The target was a DF family (seleno)protein from Micromonospora, possibly a single domain of it.

Target sequence: MIEILYFDGCPNHEGLDGRIRSLLAAVGLDETITHRRIESEEEALAERFLGSPTVRVNGVDVDPDAASQSAYGLMCRVYATDDGLRGTPPDEWIVNALRRAATEPSGPTPRL

Starting minibinder sequence: QKLEIEFDSELVQQFIEITYEFYQSQKKKKKMSPKERRRFFLRQLIKNAERLIQSPKFSKSKKEIMKELKSFLEKLQ

Modelled complex:
């Protein structure tokens, strides 16, 4: 399950649904995309919202470093990437998260 | 209070540019006075600087640049 969390005052989520659908097709996956609108500072804190847009796959932020960040709030999100600052997650992070989810980590791995 | 020393940094220029783009988009969607809009924009700068300081992708020198910028911005509140 893919979630796009967004804030109406930030347009950066526009077109992100289409980008994620193209990435799903490119890697041969089929996942549900849900849009979640964050409407208040209180909701942003309760949702641990690092800003708009946030992309989660099975509840896990696609930014591999999101757990080290705690500046929650109702605003646009600036992403630090290897290629500089961006207003949305890079495709690589989304693809990596999708591939990890496709290998479903529940239960013990059979070996020996 | 002077950003001139730090504004020669490519990082600061990129950060201001991307945040200003956010601000331009946001002022079309909110009923805010000019004072409220400036306060909201300043909060976005400070919060995003804080997140970048927390990023393990940033070198020690990049984090120091962002800390100085954040400190300057906090004085403008």
């Amino acid at each position: 399950m893919i979630e796009i969390l967004y804030f109406d005052g930030c347009p950066n989520h526009e077109g992100l649904d289409g980008r994620i659908r193209s990435l799903l097709a490119a890697v041969g996956l089929d996942e549900t995309i849900t849009h979640r609108r964050i409407e208040s500072e209180e909701e942003a804190l309760a949702e641990r919202f690092l800003g708009s847009p946030t992309v989660r796959v099975n509840g896990v932020d696609v930014d591999p470093d999101a757990a080290s960040q705690s500046a929650y709030g109702l605003m646009c999100r600036v992403y630090a990437t290897d290629d500089g600052l961006r207003g949305t997650p890079p495709d690589e992070w989304i693809v990596n998260a999708l591939r990890r989810a496709a290998t479903e980590p529940s239960g013990p791995t059979p070996r020996l | 209070q002077k950003l001139e020393i730090e504004f020669d940094s490519e990082l600061v220029q990129q950060f201001i540019e991307i945040t200003y783009e956010f601000y331009q988009s946001q002022k079309k969607k909110k009923k805010m006075s000019p004072k409220e809009r400036r306060r909201f924009f300043l909060r976005q700068l400070i919060k995003n600087a804080e997140r970048l300081i927390q990023s393990p992708k940033f070198s020690k020198s990049k984090k120091e640049i962002m800390k100085e910028l954040k400190s300057f911005l906090e004085k403008l509140q």

All structures and outcomes below were predicted by computer, and none has been tested experimentally.

## Candidate 1: L11F

The mutation L11F weakened predicted binding relative to the starting design, which served as the first template. In the binder's first helix, leucine had rested against target L85, and the larger phenylalanine reached no new partner. Meanwhile, binder F22 and L52 lost touch with target V78, and binder N48 lost its hydrogen bond to that residue's backbone. The ring may have disturbed the neighboring fit.

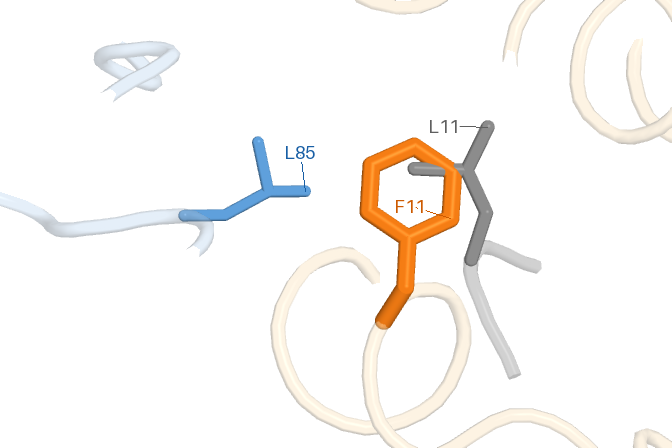
L11F beside target L85, with the old side chain in gray, the new one in orange and target residues in blue. The close-ups each come from a single predicted structure, whose polar contacts are dashed; only those that persist from model to model count as bonds in the text.

## Candidate 2: Q44W

With Q44W, in the second helix, predicted binding was weaker. Glutamine had lain against target M75 and hydrogen-bonded to the backbone of C76. Tryptophan kept both interactions and added packing with C76, but binder F22, K30 and Q54 lost their respective contacts with target V78, F7 and Q69. Its bulk was perhaps accommodated at the expense of other sites.

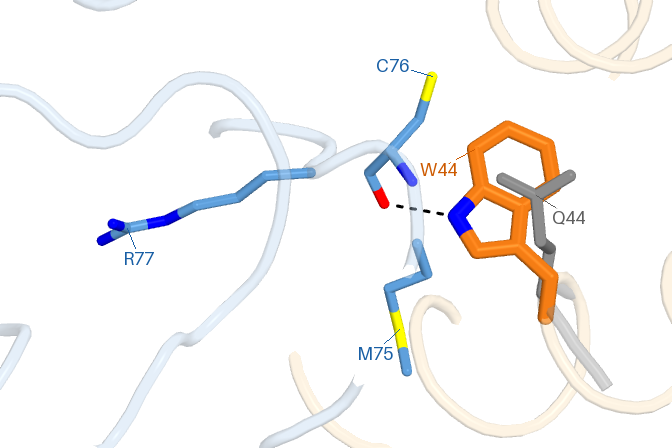
Q44W with target M75, C76 and R77.

## Candidate 3: L11Y

L11Y gave a predicted loss. Like leucine, tyrosine touched only target L85, while binder F22 traded target V78 for F7, C10 and M75. Both aromatic replacements had now fallen short, suggesting that a smaller aliphatic side chain fitted better here. The template kept L11.

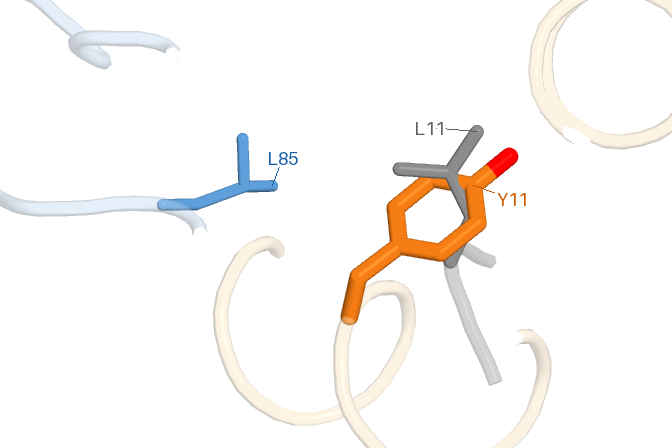
L11Y next to target L85.

## Candidate 4: F22D

Predicted binding fell with F22D. From the first helix, phenylalanine had spanned target N12, C76 and V78, whereas aspartate reached only C76. A short, charged side chain is costly to shield from water and probably could not replace the ring on this largely nonpolar patch.

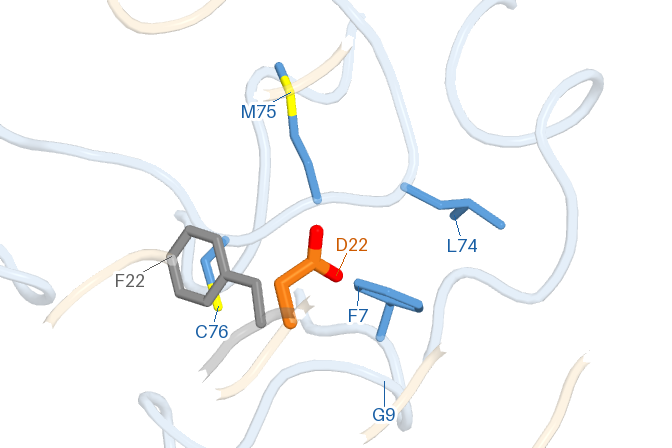
F22D with target F7, G9, L74, M75 and C76, the old binder overlaid on the new pose.

## Candidate 5: S25I+K47W

The pair S25I+K47W produced weaker predicted binding. Isoleucine in the first helix touched target P11, as serine had. In the second helix, tryptophan kept lysine's contact with target M75, spread across A71, Y72 and G73, and hydrogen-bonded to the A71 backbone. Binder K30 lost target F7, but the contacts offered no clear explanation, and neither mutation could be blamed separately.

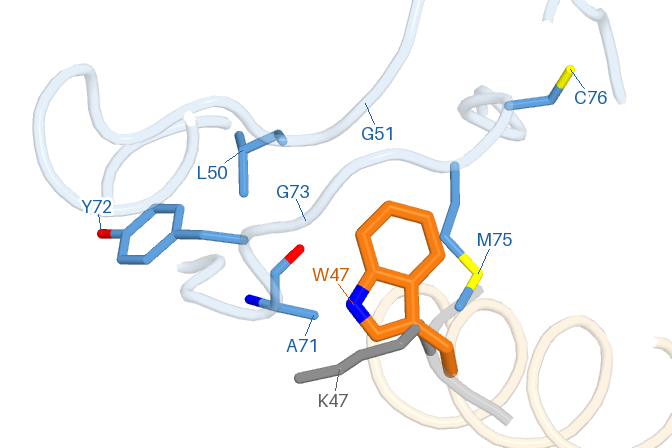
K47W with target L50, G51, A71, Y72, G73, M75 and C76.

## Candidate 6: N48K

N48K caused a large predicted loss. In the template, this second-helix asparagine had hydrogen-bonded to the backbone of target C76 and V78 while nestling against V78. With lysine, the binder could not be placed reliably, so the new contacts were unknown. A long, charged side chain plausibly could not fit where a compact amide had met the target's main chain.

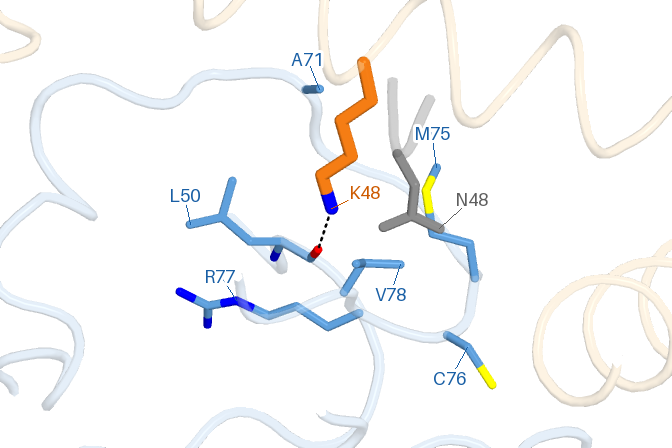
N48K with target L50, A71, M75, C76, R77 and V78.

## Candidate 7: R43Y

R43Y strengthened predicted binding. Arginine in the second helix had only grazed target E41. Tyrosine hydrogen-bonded to E41 and lay against both it and M75. A ring bearing a hydroxyl seemed to suit these neighboring acidic and nonpolar residues, even though binder K30 lost contact with target F7. This candidate became the template.

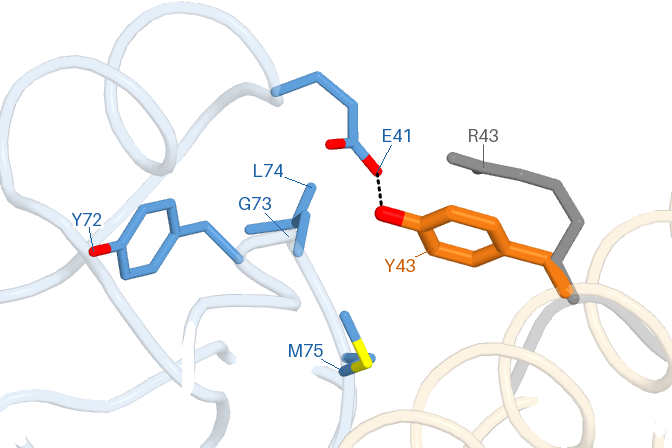
R43Y with target E41, Y72, G73, L74 and M75.

## Candidate 8: I18K

Against the new template, I18K gave weaker predicted binding. Isoleucine in the first helix had contacted target V78 and R86, but lysine touched L85 instead. Binder Q14 lost its hold on target L85, and binder R51 came close to the similarly charged target R77. A branched hydrophobic residue probably suited this spot better than a positive charge near the target's R86.

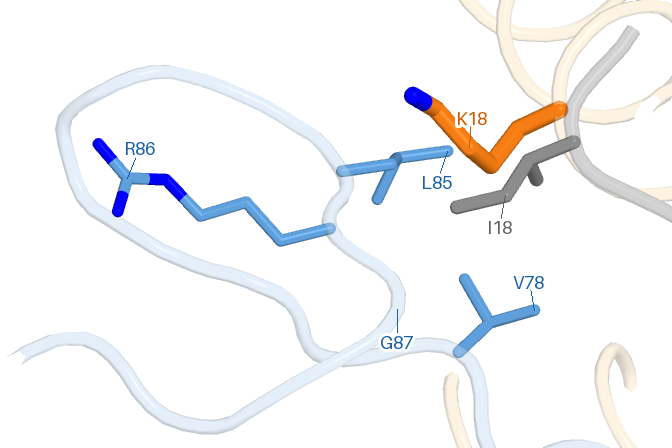
I18K with target V78, L85, R86 and G87.

## Candidate 9: F22D

On the template carrying Y43, F22D made predicted binding much weaker. Phenylalanine had covered target C76, R77 and V78, of which aspartate retained only C76, while adding a hydrogen bond to N12. Binder Q44 and N48 both lost their hydrogen bonds to the target's C76 backbone. The ring may therefore have helped to position its neighbors as well as covering the surface.

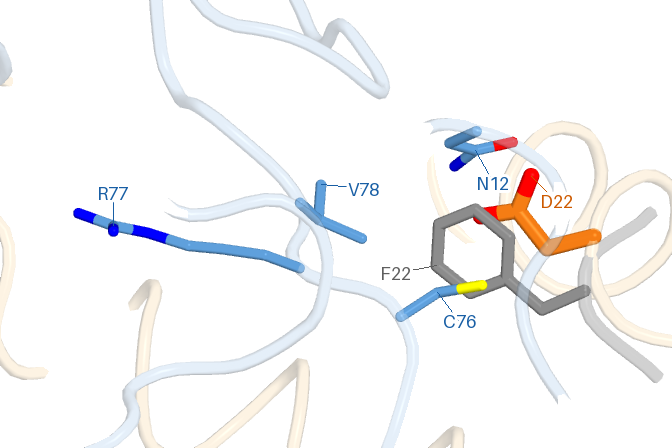
F22D with target N12, C76, R77 and V78.

## Candidate 10: R51N

R51N brought a predicted gain. Arginine in the second helix had hydrogen-bonded to the backbone of target L50 and A71. Asparagine gave up L50 but bonded to the backbone of S70 and A71, and its own main chain bonded to target Q69. Binder K47 also reached target A71, and binder N48 reached R77. The short amide apparently fitted this loop more closely, and removing a positive charge near target R77 may have helped. The template now carried R43Y+R51N.

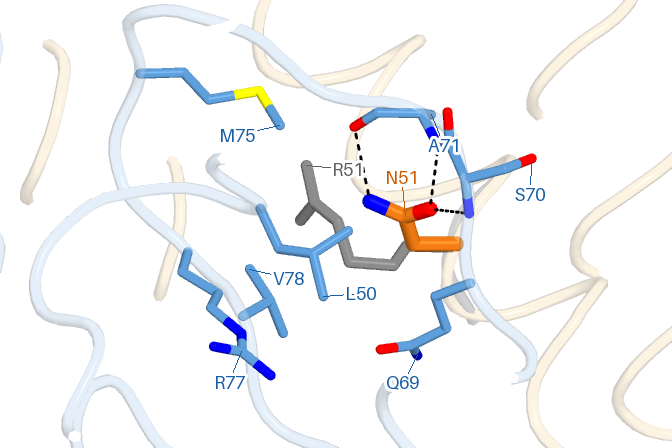
R51N with target L50, Q69, S70, A71, M75, R77 and V78.

## Candidate 11: Q44M

Predicted binding was weaker with Q44M. Methionine preserved glutamine's contact with target M75 but, lacking an amide, lost the hydrogen bond to the C76 backbone. Binder Q26 and K29 also lost bonds to the backbone of target G9 and D8, respectively. Since tryptophan had kept the C76 bond and still fallen short, position 44 seemed to need both hydrogen bonding and modest bulk.

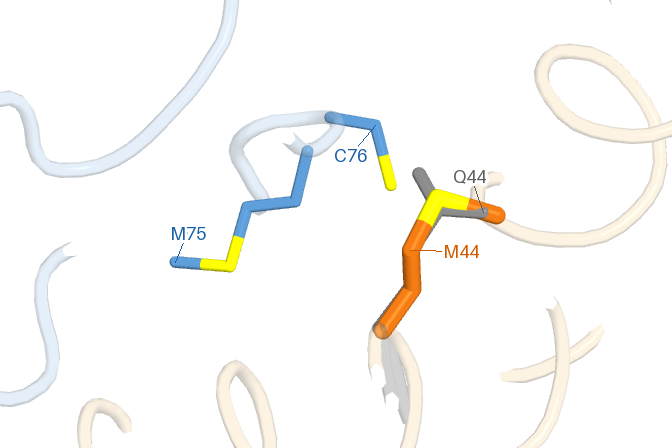
Q44M beside target M75 and C76.

## Candidate 12: Q14R+Q54M

Q14R+Q54M led to a large predicted loss. Binder Q14, in the first helix, had touched target G84 and L85 and bonded to the L85 backbone, whereas arginine found no lasting partner. Binder Q54, in the second helix, had hydrogen-bonded to target S68 and S70, whereas methionine merely brushed S68. The binder shifted on the target, perhaps because polar anchors on both helices had gone, although each mutation's share was unknown.

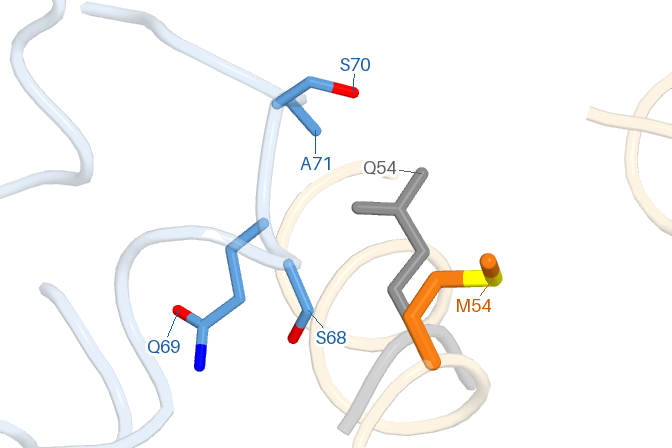
Q54M with target S68, Q69, S70 and A71.

## Candidate 13: N48S

N48S lowered predicted affinity. Serine still touched target V78 but lost asparagine's contact with R77 and its hydrogen bonds to the C76 and V78 backbone. Serine was probably too short to bridge these groups. Together with the lysine result, this suggested that the site depended on asparagine's particular length and amide.

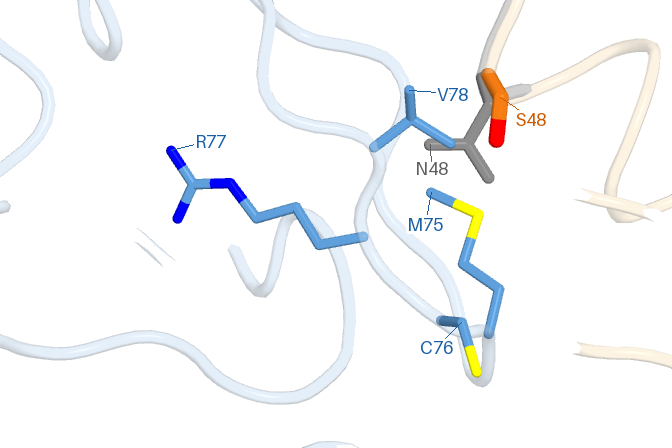
N48S with target M75, C76, R77 and V78.

## Candidate 14: K29Q+S55T

Combining K29Q+S55T resulted in weaker predicted binding. At the end of the first helix, glutamine exchanged lysine's hydrogen bond to the target's D8 backbone for contact with P11. In the loop after the second helix, serine had skimmed target S68, Q69 and A80, while threonine met D65. Binder Q14 and L52 also lost interactions with target L85. These losses may have outweighed the new contacts, but could not be assigned to either mutation.

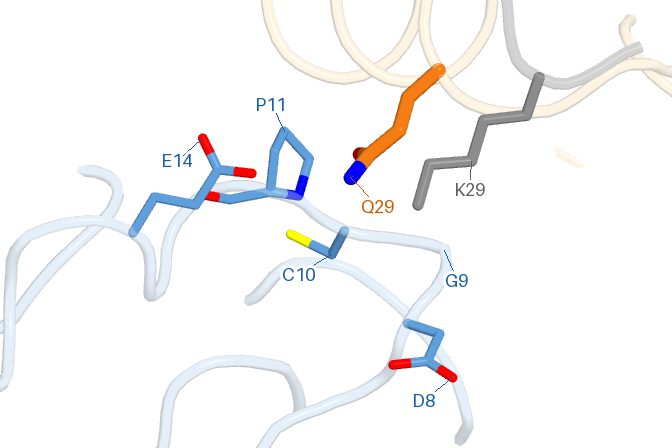
K29Q with target D8, G9, C10, P11 and E14.

## Candidate 15: K31E

K31E left predicted binding essentially unchanged. In the loop following the first helix, neither lysine nor glutamate made persistent contact with the target, which probably explained why reversing the charge mattered so little. Binder K29 lost its bond to the target's D8 backbone without evident cost. The template retained K31.

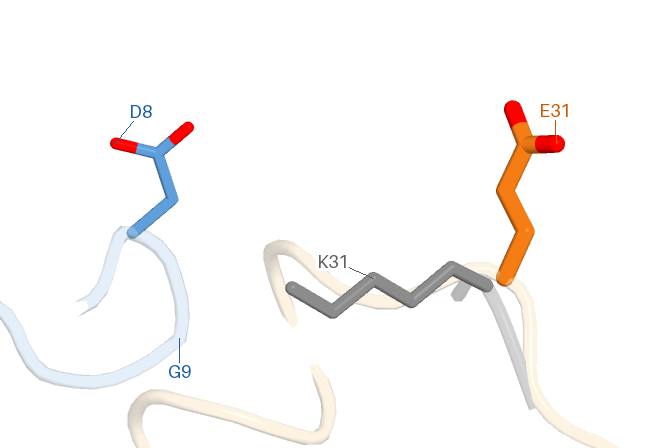
K31E with target D8 and G9.

## Candidate 16: F22V+E50Y

Predicted binding dropped sharply with F22V+E50Y. Valine abandoned phenylalanine's contacts with target C76, R77 and V78 and only just reached P11 and N12. Tyrosine in the second helix touched target A71, as glutamate had. The aspartate results made the missing ring a likely cause, hinting that size mattered alongside hydrophobicity, but a contribution from E50Y could not be excluded.

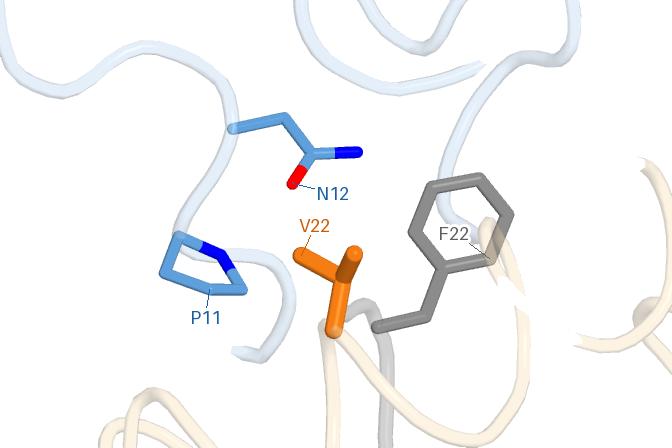
F22V with target P11 and N12, the old binder overlaid on the new pose.

## Candidate 17: K30L+Y43H

With K30L+Y43H, predicted binding was stronger. Lysine in the loop after the first helix had no stable partner in this template, whereas leucine settled against target F7 and G9. Histidine surrendered tyrosine's interactions with target E41 and M75 and formed no lasting replacements. Nearby, binder F22 gained target P11, and binder S25 bonded to the target's G9 backbone. Nonpolar packing by leucine was a plausible source of the gain, though neither mutation was tested alone. Both joined R51N in the template.

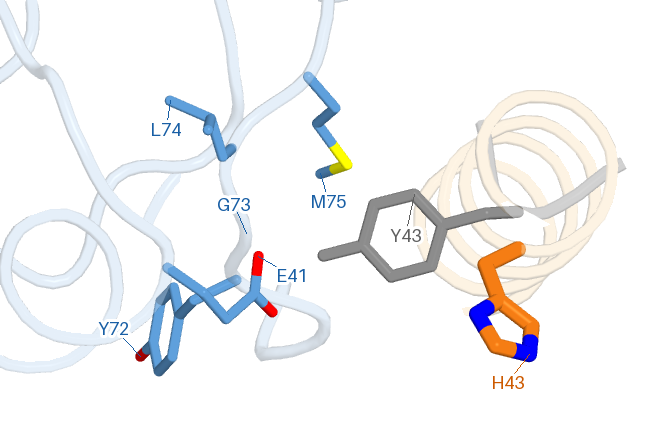
Y43H with target E41, Y72, G73, L74 and M75.

## Candidate 18: Q44M

On this template, Q44M produced a large predicted loss. Methionine matched glutamine's packing against target M75 and C76 but again lacked the hydrogen bond to the C76 backbone. Binder L11, F22 and S25 also lost their respective interactions with target L85, P11 and G9. The repeated result supported the view that nonpolar contact alone could not replace this amide, and Q44 stayed.

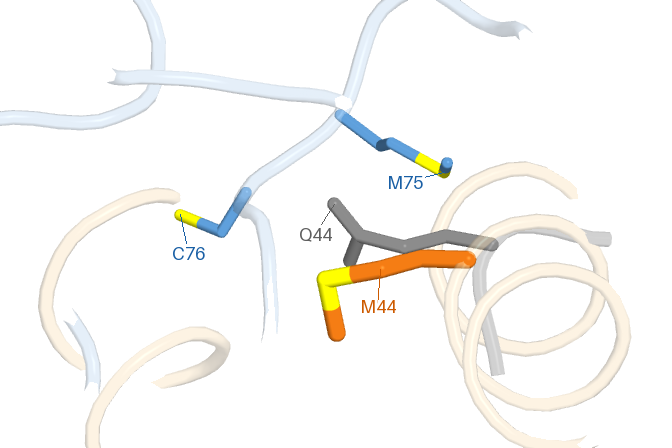
Q44M against target M75 and C76.

## The resulting design

Candidate 17 was the best design overall, differing from the start by K30L+R43H+R51N. Its predicted binding was much stronger than that of the starting design, and its interface was modelled with confidence.

Final sequence: QKLEIEFDSELVQQFIEITYEFYQSQKKKLKMSPKERRRFFLHQLIKNAENLIQSPKFSKSKKEIMKELKSFLEKLQ

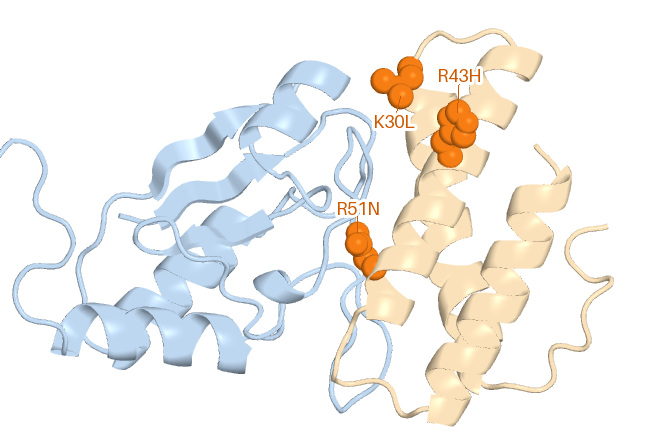
The final complex, with the target in pale blue, the binder in pale orange and side chains that differ from the start as orange spheres.

## What the predictions favored

The predictions favored a binder that combined nonpolar packing with hydrogen bonds to the backbone of the target's loops. On the nonpolar side, they preferred the large ring of binder F22 over target C76 to V78, and aliphatic side chains at binder L11 and I18 near target L85. Binder F15, L52 and F58 also lined L85 but were never varied. Leucine at binder position 30, against target F7 and G9, was favored only as part of a pair.

On the polar side, the predictions favored amides of the appropriate length: binder Q44 and N48 at the target's C76 backbone, and binder N51 at the backbone of target S70 and A71. Binder Q14 and Q54 appeared to play similar roles at target L85 and S70, although they were only replaced together. Tyrosine outperformed arginine at binder position 43, yet its contacts proved dispensable in the design carrying L30.

The predictions disfavored aromatic rings at binder position 11, lysine at 18, aspartate and probably valine at 22, tryptophan or methionine at 44, and lysine or serine at 48. Bulkier side chains that added contacts did not reliably improve predicted binding, whereas a shorter one that met the target's backbone did.